The binder covers a surface of β-strands and adjoining loops on a putative auto-transporter adhesin head GIN domain-containing protein from Flavobacteriaceae. It is an 80-residue minibinder that lays two helices across this mix of aromatic, aliphatic and charged side chains. All structures and outcomes here are computed predictions about the interface, not measurements.

Target sequence: MKKLGLVILLLSISNYSIAQYKDDIIETIKVGGVTEVYFTHEPSKEKIQKIVSGKPAPEIIINYKDGLLEIDTKGEAQKEVVKVYVSSLNLKDIIVDDAAQFHSVNIIKVKSLSITVNDYAAADIMVDIEDLNIKMDGGDLDVYGQSKNLFILKGNDHERGTLNISELESNKL

Starting binder, the first lead: MKHMSESEKIERKEKLREELRKLLEELNEARREYNFNRQELKVAGDDDKEKIKKKIEYYKNEKKKIKEKIAEVKREMMKV

This is the structural model for those sequences.
Amino acid sequence: MKKLGLVILLLSISNYSIAQYKDDIIETIKVGGVTEVYFTHEPSKEKIQKIVSGKPAPEIIINYKDGLLEIDTKGEAQKEVVKVYVSSLNLKDIIVDDAAQFHSVNIIKVKSLSITVNDYAAADIMVDIEDLNIKMDGGDLDVYGQSKNLFILKGNDHERGTLNISELESNKL
Amino acid sequence: MKHMSESEKIERKEKLREELRKLLEELNEARREYNFNRQELKVAGDDDKEKIKKKIEYYKNEKKKIKEKIAEVKREMMKV
């Protein structure tokens, strides 16, 4: 093993880190803190890739159990950001809290999807699905694509949260 | 309707994904600045409030501009 390779690995840990959740099915992603998630609808990779910018880097907390992937950060809101890249063909639930952000980078093609956006969180997703369930108590949610059925449960304060479904075709009647 | 080979479709999808990722990064930064200034407004002294409100409005408009570009890219992605 080369000494130069060790130095490169240490730099990668400070600004770029990889957490491995091999062979796990990801059905629920819950995101909190100051995490930005970029989701791709494709087979799960053996590793979840993380990119942390700035110094000191925020402490990232990643937990997985029984199809639930939880991603959070420790501490207060900072100017530093944690970017996480996740893939799955089996996504069923998305929960975005605090100031976290969730983005799909391609079309999520599943039968049923639930998304919950709270606080100052945000999400932007593209879907081609049968059933979409939206729950909001704050936050900023944009949805694009197609859904046969749409159910929306939006919380109390319209001024704190925005829901944009103008680019979503659905049977809302 | 344009006739495209499978390799041309793959290249087009990858170009659109890259453009979308760049725009999403810009949107995320504008959202962070917007939320940061909203939190600062809650604890600001009276002398600072108007400057912070101007920043909030600026980043609100930046979010809107970037979302319009994102919508165009997403519409193109869904045609493929």

## Design 1

Ile70 to Val and Lys74 to Ala alter the binder's second helix. Ile70 grazes the target's Tyr144, while Lys74 lies against Met126 and Tyr144. Should the binder carry both, its predicted affinity rises sharply, making this the current lead. Ala74 keeps both partners and Val70 settles against Tyr144. Smaller side chains may let the helix sit closer.

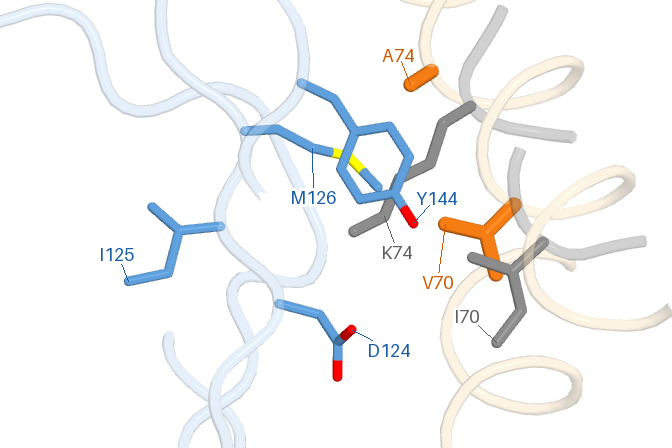
Ile70 to Val and Lys74 to Ala near the target's Met126 and Tyr144, with old side chains gray, new ones orange and target residues blue. The close-ups each come from a single predicted structure, whose polar contacts are dashed; the text follows the consensus of the predictions, so the two can differ.

## Design 2

Leu24 to Thr and Arg31 to His fall in the first helix. Leu24 touches the target's His103 and Asp124, and Arg31 forms salt bridges with Asp124 and Asp140. Following these replacements, the modelled complex is less stable, and the lead stands. Thr24 trades Asp124 for Tyr38. His31 hydrogen-bonds to the target's Tyr120 backbone but loses both salt bridges, a likely cost.

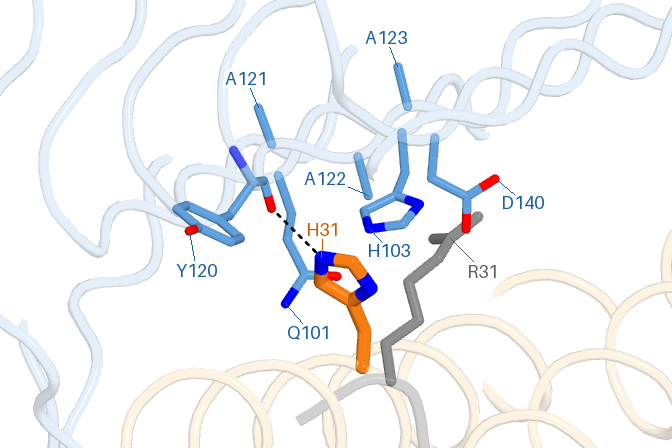
Arg31 to His near the target's Gln101, Tyr120, Ala122 and Asp140.

## Design 3

Leu20 to Gly is paired with Ala71 to Gln. Leu20 rests on the target's Val105 and Met126, and Ala71 on Tyr144 and Glu167. For this pair, predicted binding is much lower than the lead's. Gln71 reaches the same partners, while Gly20 makes no lasting contact. Glycine probably sacrifices both hydrophobic packing and helix stability.

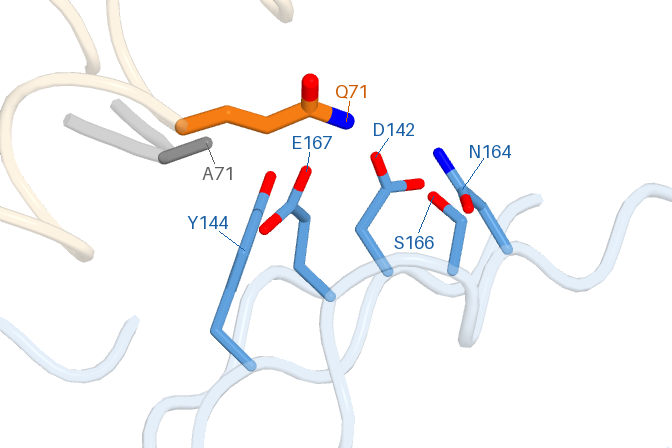
Ala71 to Gln near the target's Tyr144 and Glu167.

## Design 4

Glu14 to Gln changes a residue with no lasting target contact, and Ala74 to Leu changes one lying on the target's Met126 and Tyr144. In the model, they appear to impair binding, and neither is kept. Gln14 stays uninvolved and Leu74 touches the same residues as alanine. The contacts give no explanation, though both leucine and the original lysine may be too bulky here.

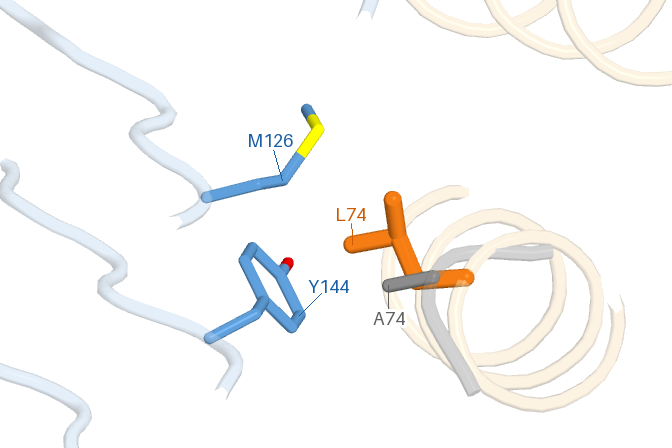
Ala74 to Leu beside the target's Met126 and Tyr144.

## Design 5

Arg31 to Lys comes with Met77 to Val. Arg31 pairs with the target's Asp124 and Asp140, and Met77 lies on Asn106 and Ile107. Should the binder carry these, its expected affinity falls steeply, so the lead is unchanged. Lys31 keeps both salt bridges and adds one to Asp142, while Val77 shifts to Met126. Lost loop contact or the loss of arginine's broad guanidinium group could outweigh the extra pairing.

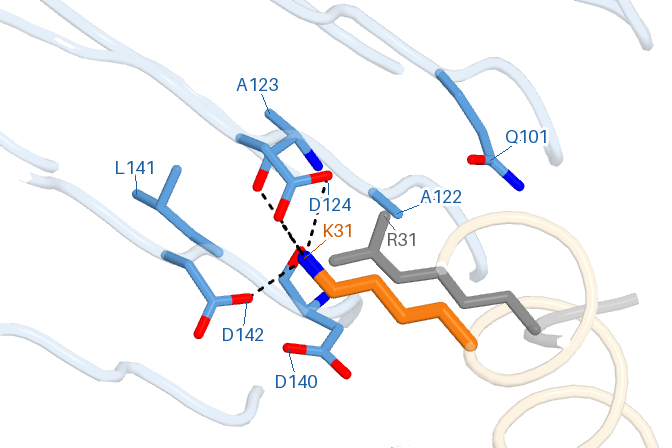
Arg31 to Lys near the target's Asp124, Asp140 and Asp142.

## Design 6

Arg75 to Gln replaces the salt-bridge partner of the target's Glu167, and Met77 to Ala shortens the residue on Asn106 and Ile107. Following both, the complex is computed to be less stable, and they are dropped. Gln75 offers Glu167 only a neutral hydrogen bond, and Ala77 hardly reaches Ile107. Either loss could matter.

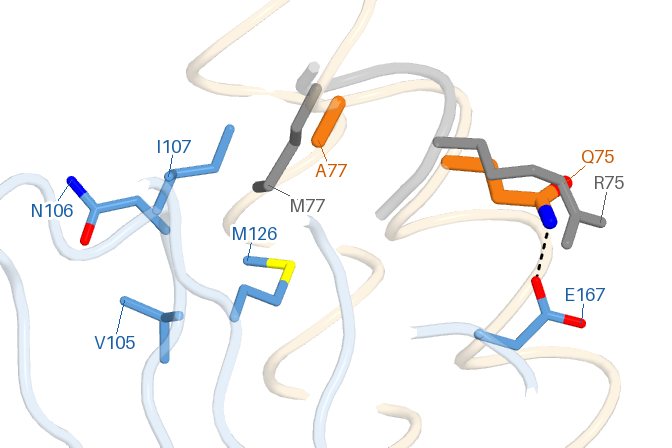
Arg75 to Gln and Met77 to Ala near the target's Asn106, Ile107 and Glu167.

## Design 7

Arg21 to Leu is combined with Lys67 to Asn. Arg21 brushes the target's Tyr85, while Lys67 bridges Asp140 and Asp142. For these replacements, modelled binding is lower, and the lead holds. Leu21 gains packing on Tyr38 and Val105, and Asn67 hydrogen-bonds to Asp142 and Tyr144. The acidic patch seems to prefer a positive charge at 67, even though the binder's Lys63 steps in at Asp140.

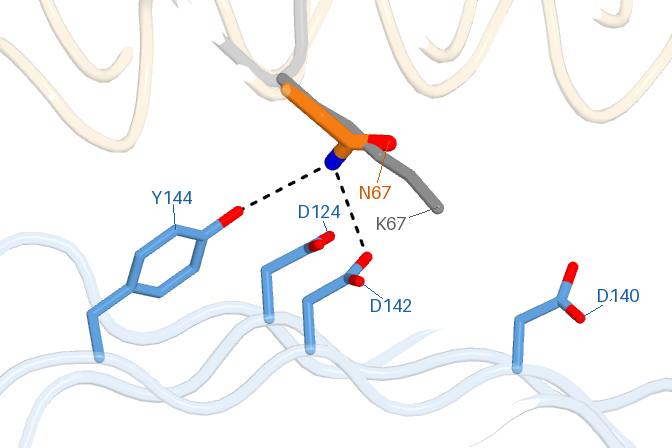
Lys67 to Asn near the target's Asp140, Asp142 and Tyr144.

## Design 8

Leu20 to Phe sits over the target's Val105 and Met126, and Lys67 to Phe replaces the partner of Asp140 and Asp142. The pair is predicted to impair binding severely and is discarded. Phe20 keeps leucine's partners. Phe67 spreads across Asp142, Tyr144, Asn164 and Glu167, while the binder's Leu24 slips off His103 and Asp124. Covering carboxylates with an uncharged ring is probably costly.

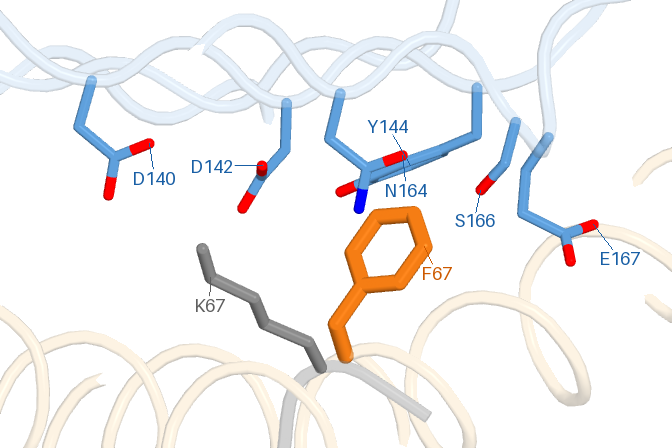
Lys67 to Phe among the target's Asp140, Asp142, Tyr144 and Glu167.

## Design 9

Ala71 to Val and Arg75 to Glu both face the target's Glu167. Ala71 touches it and Tyr144, and Arg75 forms a salt bridge with it. Should the binder carry both, predicted affinity falls far below the lead's. Glu75 brings like charges together, so repulsion is likely. Val71 keeps its partners but may lift the helix, since the binder's Ala74 loses Tyr144.

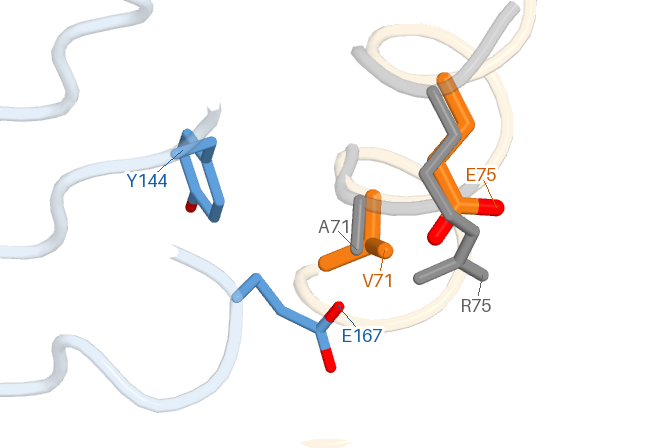
Ala71 to Val and Arg75 to Glu beside the target's Tyr144 and Glu167.

## Design 10

Glu25 to Pro accompanies Phe36 to Tyr. Glu25 lies on the target's Tyr38 and pairs with Lys83, whereas Phe36 has no lasting contact. Following these replacements, the modelled complex is more stable and becomes the current lead. Pro25 only skims Tyr38 and Lys83, and Tyr36 remains uninvolved. The binder's Leu24, Asn28 and Asn35 gain contacts, perhaps because proline, normally awkward within a helix, adjusts its path.

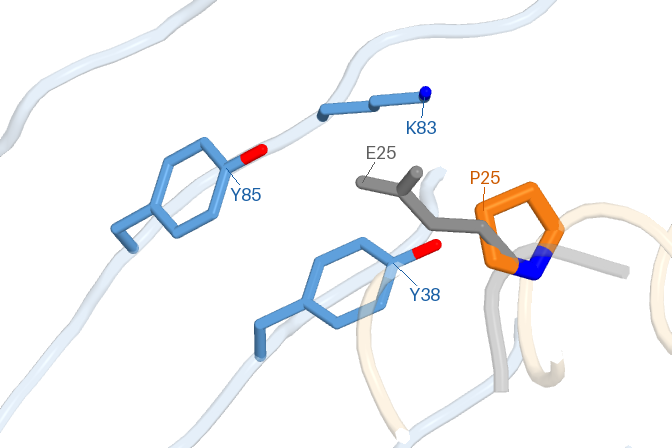
Glu25 to Pro near the target's Tyr38, Lys83 and Tyr85.

## Design 11

Arg31 to Asn comes with Arg38 to Ala. In the current lead, Arg31 bonds to the target's Gln101, Asp124, Asp140 and Asp142, while Arg38 has no regular partner. For this pair, computed binding is lower, and neither is retained. Asn31 holds only Gln101, so abandoning the aspartates is the likeliest cause.

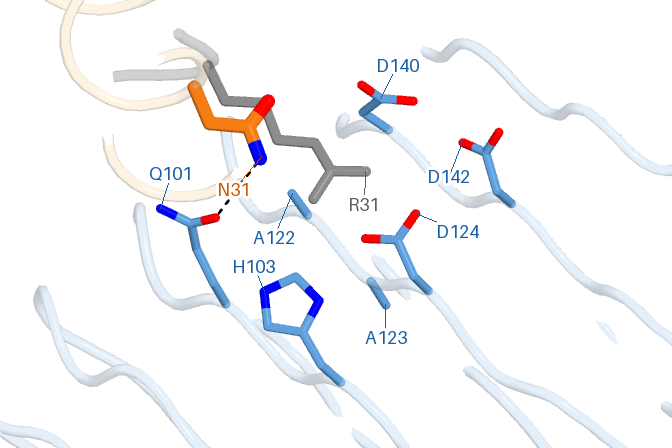
Arg31 to Asn near the target's Gln101, Asp124, Asp140 and Asp142.

## Design 12

Leu27 to Arg changes a residue just reaching the target's Asp124, and Gln39 to Arg one hydrogen-bonded to Tyr120. In the model, they appear to impair binding greatly, leaving the lead in place. Arg27 bridges Asp124 and Asp142, but the binder's Lys67 loses Asp140 and Arg31 loses its hydrogen bond to Gln101. Arg39 merely rests on Tyr120. Another cation may crowd a patch that already has partners.

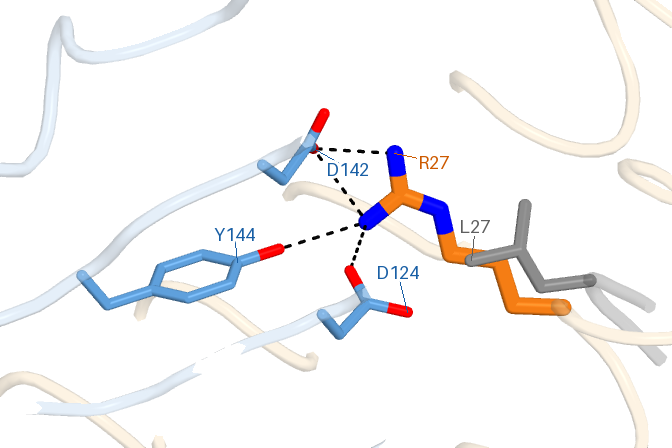
Leu27 to Arg near the target's Asp124, Asp142 and Tyr144.

## Design 13

Leu24 to Phe is paired with Asn28 to Ala. Leu24 touches the target's Tyr38, His103 and Asp124, and Asn28 hydrogen-bonds to Glu36, Tyr38 and His103. Should the binder carry both, its predicted affinity rises, and this becomes the current lead. Phe24 spans His103, Val105, Asp124 and Met126. Ala28 keeps contact with Glu36 and a backbone hydrogen bond to Gln101. Broader packing plausibly outweighs the lost side-chain bonds.

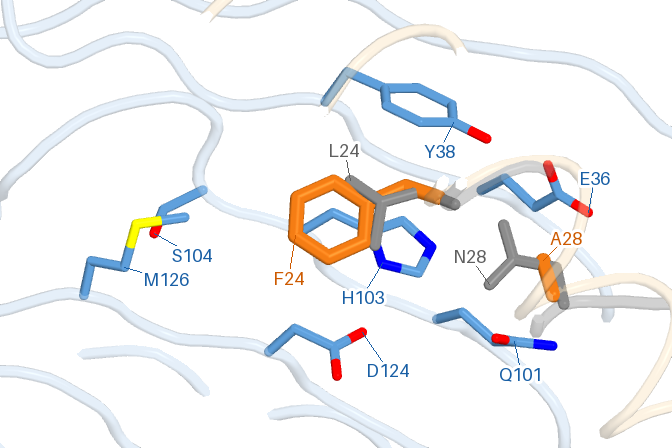
Leu24 to Phe and Asn28 to Ala near the target's Glu36, His103, Asp124 and Met126.

## Design 14

Leu20 to Trp is tried with Arg21 to Tyr. Leu20 rests on the target's Val105 and Met126, and Arg21 grazes Thr40 and Val105. Following both, the complex is predicted to be less stable, so the lead stands. Trp20 finds no new partner, while Tyr21 lies against Tyr38, Tyr85 and Val105. The contacts leave the decline unexplained, though the rings may fit poorly.

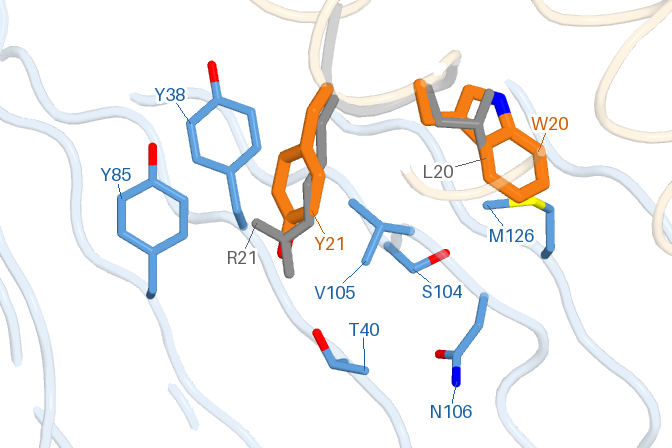
Leu20 to Trp and Arg21 to Tyr near the target's Tyr38, Tyr85, Val105 and Met126.

## Design 15

Phe24 to Asp replaces the ring spanning the target's His103, Val105, Asp124 and Met126, and Ala28 to Thr the residue beside Glu36 and Gln101. For this pair, expected binding is much lower, and both are rejected. Thr28 hydrogen-bonds to Gln101 and His103, but Asp24 retains only His103. Lost hydrophobic cover and a negative charge near the target's Asp124 are probable causes.

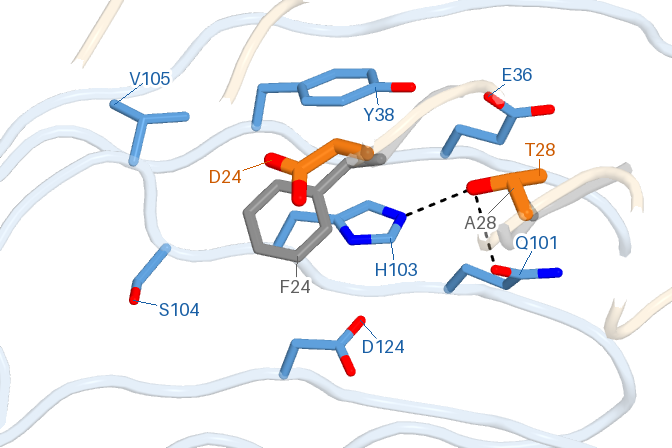
Phe24 to Asp and Ala28 to Thr near the target's Gln101, His103, Val105 and Asp124.

## What the predictions favor

Design 13 is the best overall, with a confidently modelled interface and much stronger predicted binding than the start. It carries Leu24 to Phe, Glu25 to Pro, Asn28 to Ala, Phe36 to Tyr, Ile70 to Val and Lys74 to Ala.

Final binder: MKHMSESEKIERKEKLREELRKLFPELAEARREYNYNRQELKVAGDDDKEKIKKKIEYYKNEKKKIKEKVAEVAREMMKV

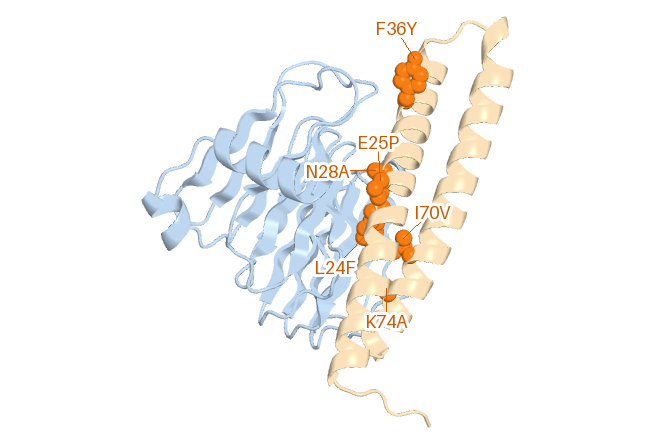
The final complex, with the target pale blue, the binder pale orange and side chains differing from the start as orange spheres.

Replacements come in pairs, so individual preferences are inferences. The predictions favor binder Leu20 and Phe24 over the target's Val105 and Met126, with small Ala28 and Pro25 nearby. Compact Val70, Ala71 and Ala74 suit the surface around the target's Tyr144, and Met77 reaches the loop at Asn106 and Ile107. The target's Asp124, Asp140 and Asp142 are best met by Arg31 and Lys67, and its Glu167 by Arg75.

The models disfavor neutralizing or reversing those binder charges, or crowding them with arginine at 27. They also argue against glycine or aromatics at 20, small polar residues at 24, bulk at 71 or 74, and shortening Met77.